The target was a resolvase HTH domain-containing protein from Pseudomonas.

Target sequence: MSKVTHQQKVEAIRNSGLTYAEIAERCDVDTSTIFRIRQGSIADPRYSVGLAIDGLYCGVMRKKAKHAA

Starting antibody Fv, with heavy (HC) and light (LC) chains each numbered sequentially: VH: QVQLVQSGAEVKKPGASVKVSCKASGYTFTTLAINWMRQAPGQGLEWMGWINPNTGSTTYADKFQGRVTFTLDTSISTAYMELSRLRSDDTAVYYCARPSGDYPGLDYWGQGTLVTVSS VL: DVVMTQSPLSLPVTLGQPASISCRSSQSVLDEDNVTFLHWYLQKPGQSPQLLIYLVSKRVSGVPDRFSGSGSGTDFTLKISRVEAEDVGVYYCMQILQLPYTFGQGTKLEIK

Folding the sequences together gives this model.
């Protein structure tokens, strides 16, 4: 099974209501970097950035699951 | 030092195909999209699309959809662009490029590959 | 597609004089976080394009400070305060907000 990509995770985080600027602050990168990950120009972000995106994504999915229950 | 080195010039007849290579060095090949552009003689630059070297996912500009294919050989850090059913107006210099890792913009370009299509 | 329109297409300049190149986009290249994805390239004779300015006004490391970019909305300008012989070539603006990425048609700068 394919894993969810960081591009897809950023899309989900954006759709939950966070701006690129807010995501970038959490990831300690420039706002344009988050846009570029979502667009696909950055194919594989640095480990620390990827880890921060993973954490935000998990939080979004937990909230989504809670509302569905 | 980041470097993109492209294959040499090609002469093709209409209806043939051409495959241009772009070998990357100096960075982790899978981290940044490989973009392809072309420039007809005396003309401007045209973006053809990109390939994500981490996933193999491709995006093609509509103009080239159905005629262009981007592929990879990650074992030798190389991207390929194949253009089929060549026409005389496909005569151009073809470039690969990658963005900067730190800021937007295509910061590193290959040296270009002249493809001449003539009967 | 976002159409990028440059003017002038040909720009003869006397050495040491200023130069100004205009780029207009058919729609805004500003994203929802107020980042403007407009870049400038120089293609010197016989060379691949090189990135000069990113995000409207930010110079790439090593680009002389006589190059400056400005603009907003759909109207952008590249200025060279004092043209030098090494500045000869074709200048392109580029947007990366939307796919496909698109370039202006180019402005050829020549010394007269």
């Amino acid at each position: 099974m394919s894993k969810v990509t960081h591009q897809q995770k950023v899309e989900a985080i954006r759709n939950s209501g966070l701006t690129y600027a807010e995501i970038a602050e959490r990831c300690d990168v420039d706002t344009s970097t988050i846009f570029r990950i979502r667009q696909g120009s950055i194919a594989d972000p640095r480990y620390s950035v990827g880890l921060a995106i993973d954490g935000l994504y998990c939080g979004v999915m937990r909230k989504k699951a809670k509302h569905a229950a | 030092q980041v470097q993109l080195v492209q294959s040499g010039a090609e002469v093709k007849k209409p209806g043939a195909s051409v495959k241009v290579s772009c070998k990357a060095s100096g960075y982790t090949f899978t981290t940044l999209a490989i973009n392809w552009m072309r420039q007809a003689p005396g003309q401007g630059l045209e973006w053809m699309g990109w390939i994500n070297p981490n996933t193999g996912s491709t995006t093609y500009a509509d103009k080239f959809q159905g005629r262009v294919t981007f592929t990879l050989d990650t074992s030798i850090s190389t991207a390929y662009m194949e253009l089929s059913r060549l026409r005389s107006d496909d005569t151009a210099v073809y470039y690969c490029a990658r963005p900067s890792g730190d800021y937007p913009g295509l910061d590193y370009w290959g040296q270009g590959t002249l493809v001449t299509v003539s009967s | 597609d976002v159409v990028m329109t440059q003017s002038p297409l040909s720009l003869p300049v006397t050495l040491g004089q200023p130069a100004s190149i205009s780029c207009r986009s058919s729609q805004s290249v500003l994203d929802e976080d107020n980042v403007t994805f407009l870049h400038w390239y120089l293609q010197k004779p016989g060379q691949s394009p090189q990135l000069l300015i990113y995000l409207v006004s930010k110079r790439v490391s090593g680009v002389p400070d006589r190059f400056s970019g400005s603009g907003s909305g759909t109207d952008f300008t590249l200025k060279i305060s004092r043209v030098e012989a090494e500045d000869v070539g074709v200048y392109y603006c580029m947007q990366i907000l939307q796919l496909p990425y698109t370039f202006g048609q180019g402005t050829k700068l020549e010394i007269k």

None of these antibodies was made or assayed, so every structure and binding effect is a prediction.

## Mutant 1

Changing HC alanine 33 to serine ranked lower than the parent, the starting Fv. The alanine had rested against target Ser41, their backbones hydrogen-bonded. Serine gave no reliable model of the complex, but its hydroxyl may have suited this close fit poorly.

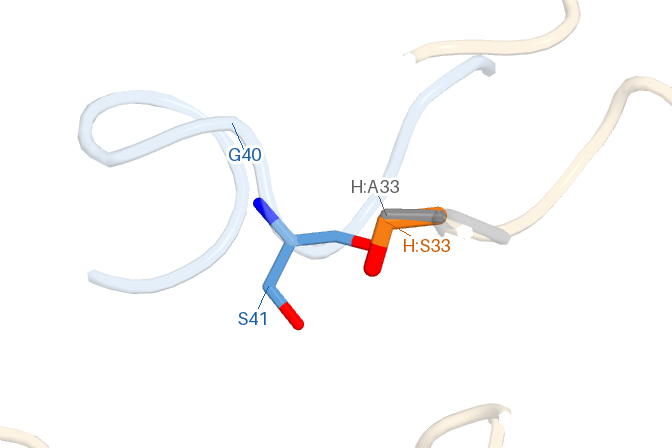
HC alanine 33 to serine beside target Gly40 and Ser41, with the old side chain gray, the new orange and the target blue. Dashes in these pictures mark polar contacts in a single prediction; a bond that most other predictions lack is treated as absent in the text.

## Mutant 2

HC leucine 32 to phenylalanine, HC asparagine 52 to glutamate and LC glutamate 32 to asparagine together ranked far lower. The original residues had contacted target Ile42, Ala43 and Arg14, respectively, the last through a salt bridge. The mutant could not be placed with confidence, leaving the cause unresolved.

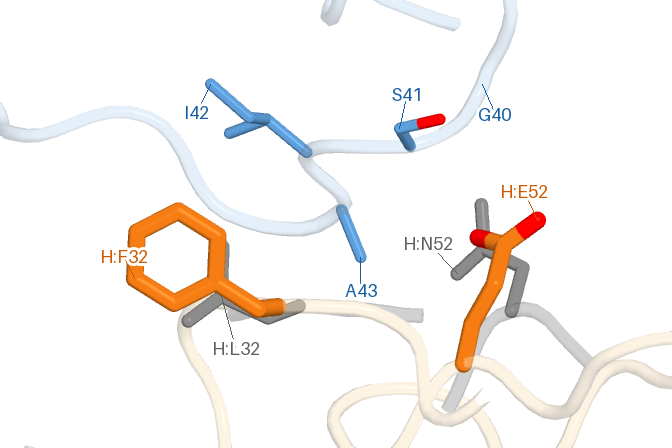
HC leucine 32 to phenylalanine and asparagine 52 to glutamate, near target Ile42 and Ala43.

## Mutant 3

Combining HC proline 99 to glutamate, HC tyrosine 103 to histidine and LC leucine 97 to phenylalanine greatly underperformed in silico. HC Pro99 had grazed target Arg36 and Ser41, HC Tyr103 had made a backbone hydrogen bond to that arginine, and LC Leu97 had engaged target Phe35 and Gln39. No dependable structure emerged to explain the drop.

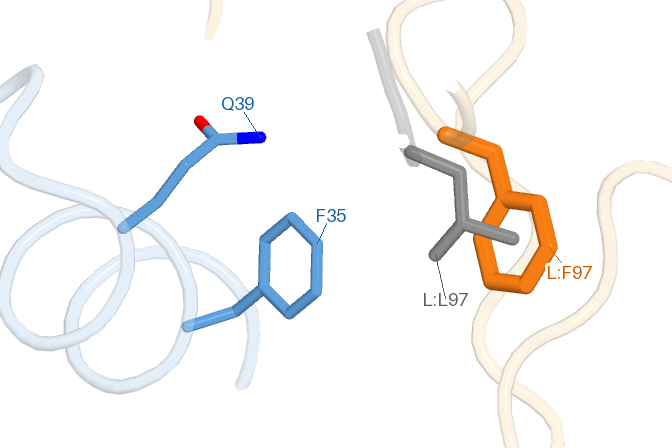
LC leucine 97 to phenylalanine, near target Phe35 and Gln39.

## Mutant 4

LC isoleucine 96 to glycine outperformed the parent in silico and was carried forward. The hydrogen bond to target Gln39 survived, since it used the binder's backbone. Elsewhere, HC Asp102 gained a salt bridge with target Arg46. Removing a branched side chain may have let the loops settle differently, though the local contacts offered no explanation.

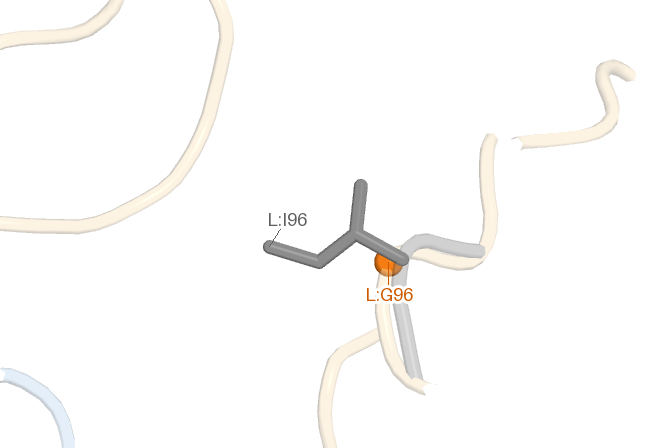
LC isoleucine 96 to glycine, with no target residue close enough to show.

## Mutant 5

With HC glycine 101 to leucine, LC glutamate 32 to methionine and LC aspartate 33 to isoleucine, the mutant ranked higher and became the parent. HC Leu101 lay against target Ile42 and Arg46, where glycine had offered little contact. LC Met32 gave up the salt bridge to target Arg14 and only brushed Tyr20. LC Ile33 still met target Tyr20 and Thr31, but without aspartate's hydrogen bond. Added nonpolar contact plausibly outweighed the polar losses, although this mutant could not apportion the credit.

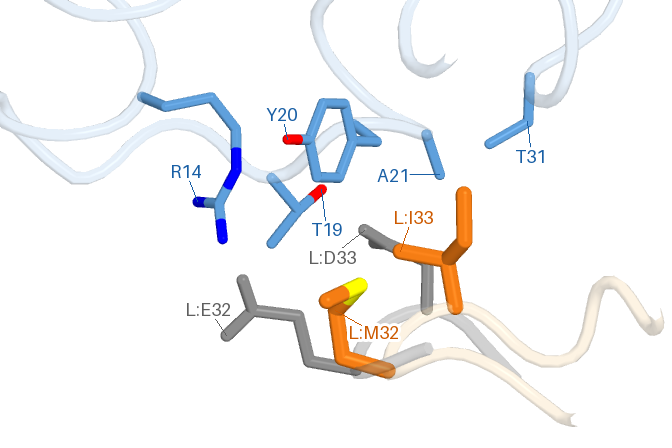
LC glutamate 32 to methionine and aspartate 33 to isoleucine, near target Arg14, Tyr20 and Thr31.

## Mutant 6

HC alanine 33 to glycine, HC tryptophan 50 to proline and HC leucine 101 to phenylalanine jointly ranked far lower. HC Gly33 kept its backbone bond to target Ser41 but lost the packing, and HC Pro50 left target Gln39, Gly40 and Ser41 without the tryptophan's broad ring. LC Leu97 also lost its bond to target Gln39. HC Phe101 added contacts with target Pro45 and Arg36, apparently too little to compensate.

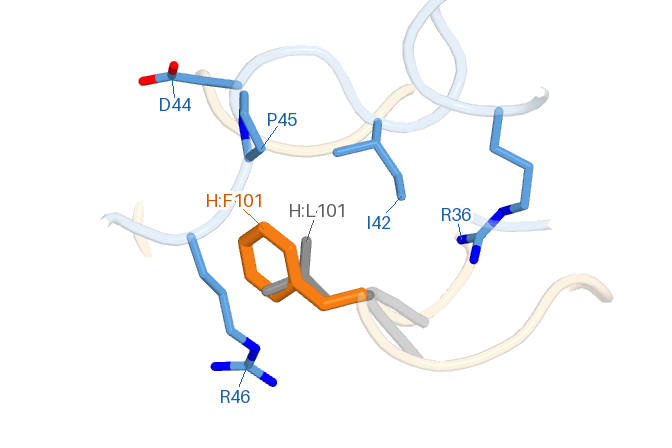
HC leucine 101 to phenylalanine, near target Arg36, Ile42, Pro45 and Arg46.

## Mutant 7

Pairing HC leucine 101 to glycine with LC aspartate 31 to leucine left the ranking about level, and the parent stayed. Glycine surrendered the packing against target Ile42 and Arg46. Meanwhile, LC Leu31 settled against target Tyr20 and Phe35, whereas aspartate had scarcely reached the latter. A loss and a gain may have cancelled.

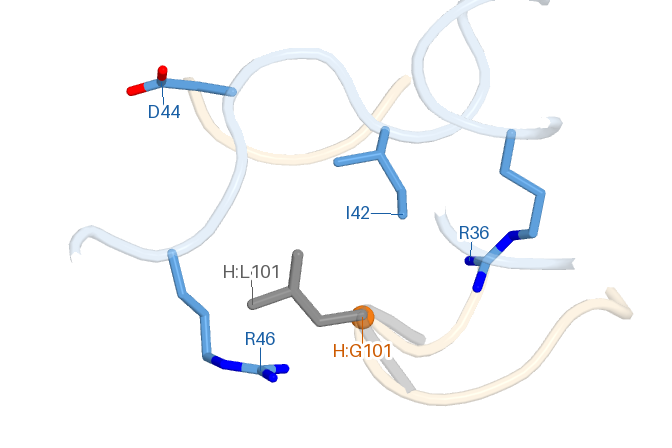
HC leucine 101 to glycine, near target Arg36, Ile42 and Arg46.

## Mutant 8

HC asparagine 54 to tyrosine plus LC leucine 55 to tyrosine underperformed by a wide margin in silico. The asparagine had contacted target Ala43 and Asp44, hydrogen-bonding to the former's backbone, while the leucine had skimmed target Ser32. Either ring might have been too bulky, but there was no trustworthy model to check.

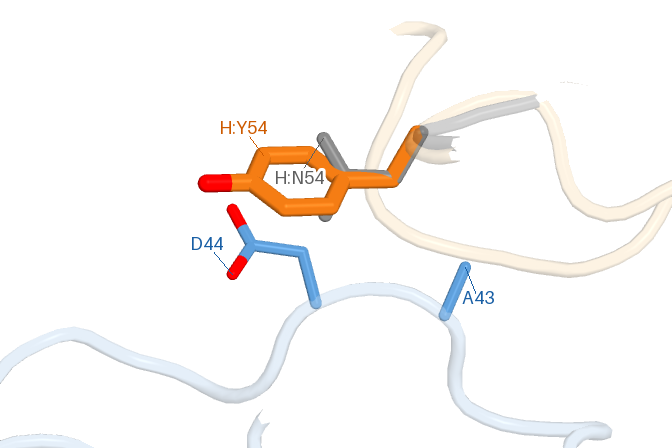
HC asparagine 54 to tyrosine, near target Ala43 and Asp44.

## Mutant 9

Substituting HC leucine 32 to isoleucine and HC tryptophan 50 to leucine sent the ranking far lower. HC Ile32 lost contact with target Ile42, and HC Leu50 made no lasting contact in place of the tryptophan's cover over target Gln39 to Ser41. As in mutant 6, a smaller side chain seemed unable to replace the flat indole.

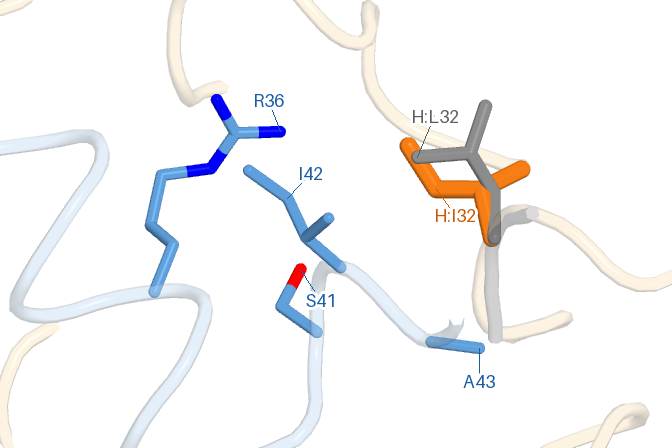
HC leucine 32 to isoleucine, near target Ser41, Ile42 and Ala43.

## Mutant 10

On its own, HC leucine 101 to glycine ranked lower. Packing against target Ile42 and Arg46 dwindled to glancing contact. This supported a contribution from HC Leu101 in mutant 5, and suggested that LC Leu31 had offset its removal in mutant 7.

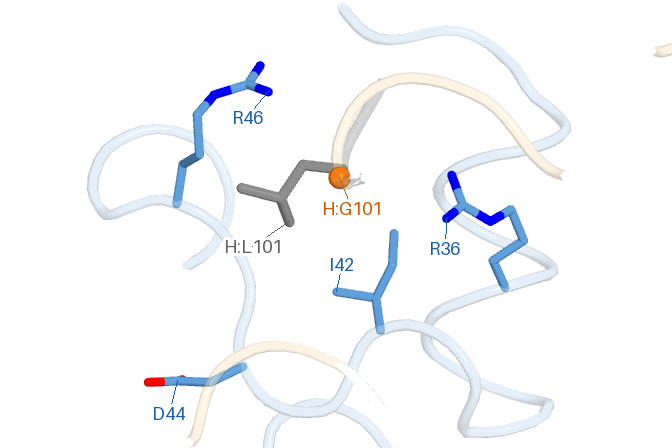
HC leucine 101 to glycine, beside target Ile42 and Arg46.

## Mutant 11

The mutant carrying HC proline 99 to glutamate and LC phenylalanine 37 to methionine heavily underperformed in silico. HC Glu99 formed a salt bridge with target Arg36, which proline had only grazed. LC Met37 kept target Phe35 but exchanged Ser32 for Arg36, and LC Tyr101 lost its hydrogen bond to target Gln39. Losing proline's rigidity or burying a charge could have cost more than the bridge returned, though the substitutions were not separated.

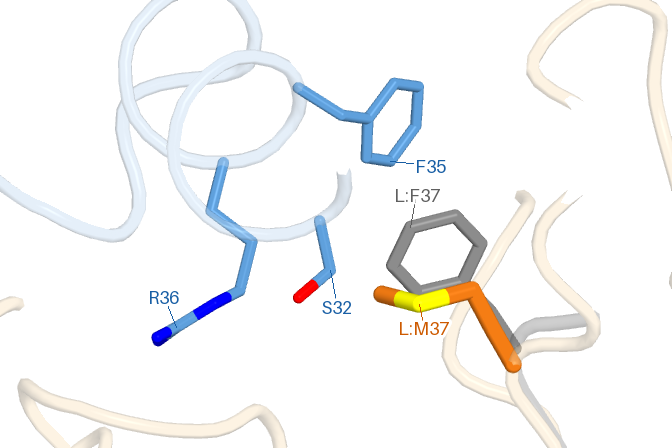
LC phenylalanine 37 to methionine, near target Ser32, Phe35 and Arg36.

## Mutant 12

LC isoleucine 33 to aspartate ranked on a par with the parent and was not kept. Both residues packed against target Tyr20 and Thr31, but aspartate added hydrogen bonds to target Thr19 and the backbone of Tyr20 and Ala21. These perhaps only repaid the cost of stripping water from the carboxylate.

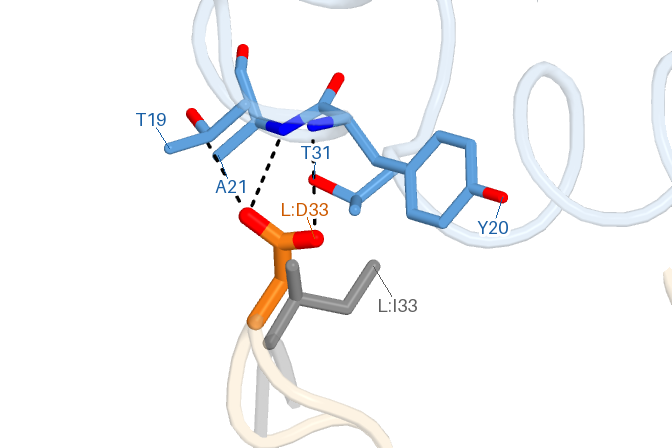
LC isoleucine 33 to aspartate, near target Thr19, Tyr20, Ala21 and Thr31.

## Mutant 13

Changing HC leucine 32 to histidine ranked far lower. Leucine's contact with target Ile42 disappeared, leaving histidine only a faint touch on target Ala43. A polar, planar ring was probably a poor partner for the aliphatic isoleucine.

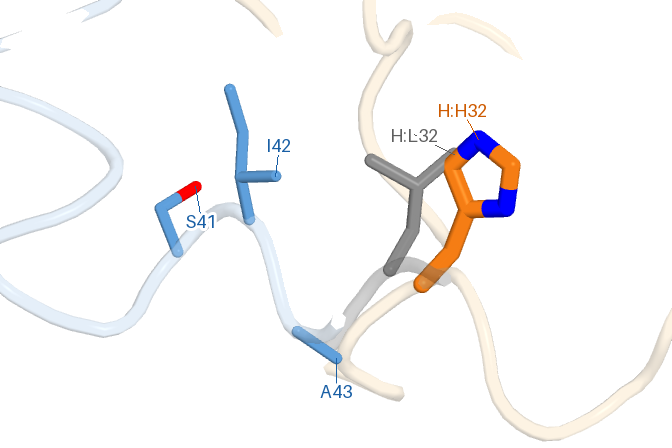
HC leucine 32 to histidine, near target Ser41, Ile42 and Ala43.

## Mutant 14

HC leucine 32 to isoleucine, now alone, roughly matched the parent in silico and was not adopted. Isoleucine preserved the packing against target Ile42, suggesting that either aliphatic shape could serve. That pointed to the loss of HC Trp50 as the main liability in mutant 9.

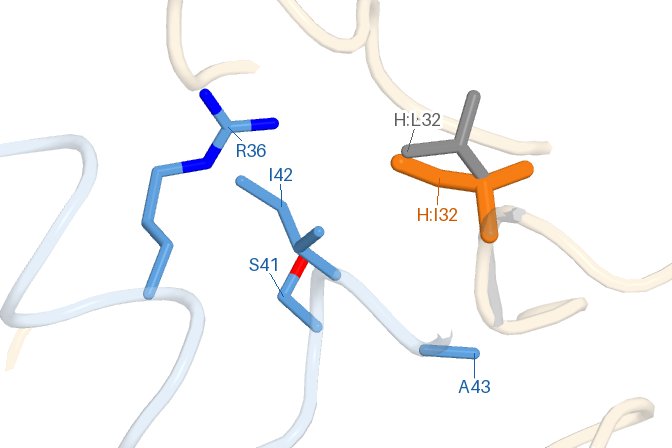
HC leucine 32 to isoleucine, beside target Arg36, Ser41, Ile42 and Ala43.

## Mutant 15

HC leucine 101 to aspartate underperformed in silico. Despite its charge, aspartate formed no salt bridge and hardly reached target Arg36, Ile42 or Arg46. Leucine had packed against the last two, so reach and nonpolar surface seemed to matter more here than opposite charge.

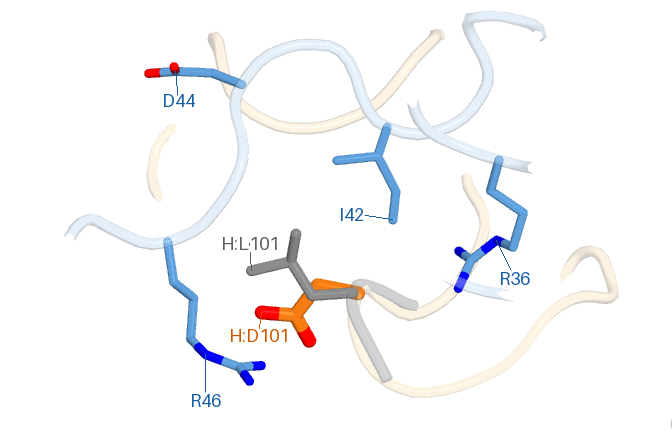
HC leucine 101 to aspartate, near target Arg36, Ile42 and Arg46.

## Mutant 16

Together, LC aspartate 31 to leucine and LC isoleucine 33 to aspartate ranked higher, and both were carried forward. LC Leu31 turned a marginal contact with target Phe35 into packing against both Tyr20 and Phe35. LC Asp33 held no stable contact, where isoleucine had met target Tyr20 and Thr31. Because that substitution alone had been neutral, the gain likely came from leucine meeting the aromatic pair.

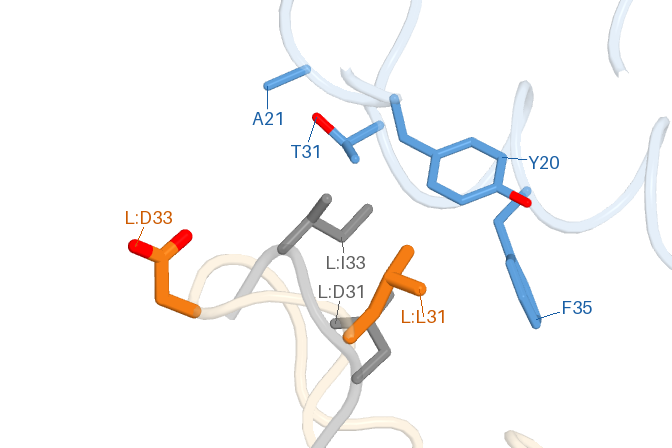
LC aspartate 31 to leucine and isoleucine 33 to aspartate, near target Tyr20, Thr31 and Phe35.

## Mutant 17

LC phenylalanine 37 to isoleucine ranked about equal to the parent, which was retained. Isoleucine lost contact with target Ser32 but stayed against Phe35, suggesting that the nonpolar contact mattered more and did not require a ring.

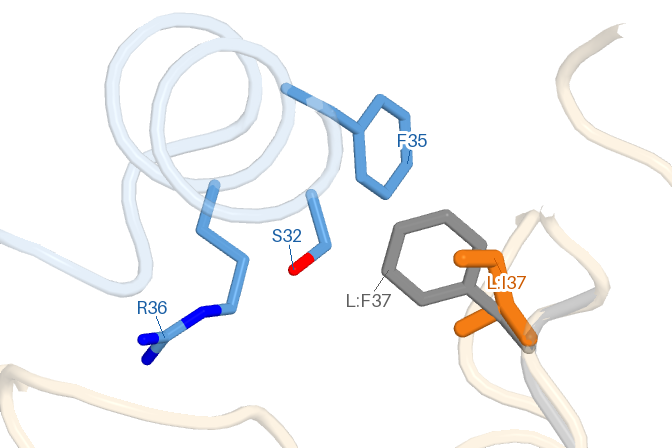
LC phenylalanine 37 to isoleucine, near target Ser32, Phe35 and Arg36.

## What the predictions favored

Mutant 16 was the best design overall, ranking far higher than the start with a confidently modelled interface. It differed from the start by HC Leu101 and LC Leu31, Met32 and Gly96.

Final sequence: VH: QVQLVQSGAEVKKPGASVKVSCKASGYTFTTLAINWMRQAPGQGLEWMGWINPNTGSTTYADKFQGRVTFTLDTSISTAYMELSRLRSDDTAVYYCARPSLDYPGLDYWGQGTLVTVSS VL: DVVMTQSPLSLPVTLGQPASISCRSSQSVLLMDNVTFLHWYLQKPGQSPQLLIYLVSKRVSGVPDRFSGSGSGTDFTLKISRVEAEDVGVYYCMQGLQLPYTFGQGTKLEIK

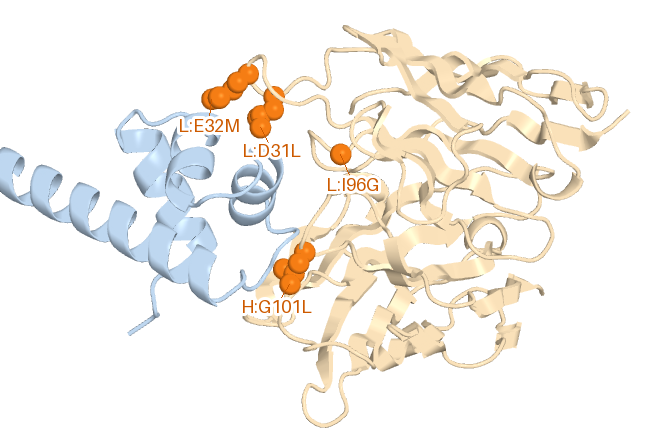
The final complex, with the target pale blue, the binder pale orange and side chains that differ from the start as orange spheres.

Along target Gln39 to Arg46, the predictions favored backbone hydrogen bonds from HC Thr31 and Ala33, surrounded by nonpolar packing. That meant a broad tryptophan at HC 50, alanine over serine at HC 33, leucine or isoleucine at HC 32, and leucine at HC 101, beside the salt bridge from HC Asp102 to target Arg46.

Around target Tyr20 and Phe35, they favored leucine at LC 31 and accepted phenylalanine or isoleucine at LC 37. Glycine was preferred to isoleucine at LC 96, whose backbone joined LC Leu97 and Tyr101 in hydrogen-bonding to target Gln39. LC 33 tolerated either aspartate or isoleucine.

The predictions argued against histidine at HC 32, glycine or aspartate at HC 101 and, on the evidence of combined substitutions only, a smaller residue at HC 50 or glutamate at HC 99. Extra hydrogen bonds or salt bridges did not reliably improve predicted binding, while well-fitted nonpolar contact appeared more dependable.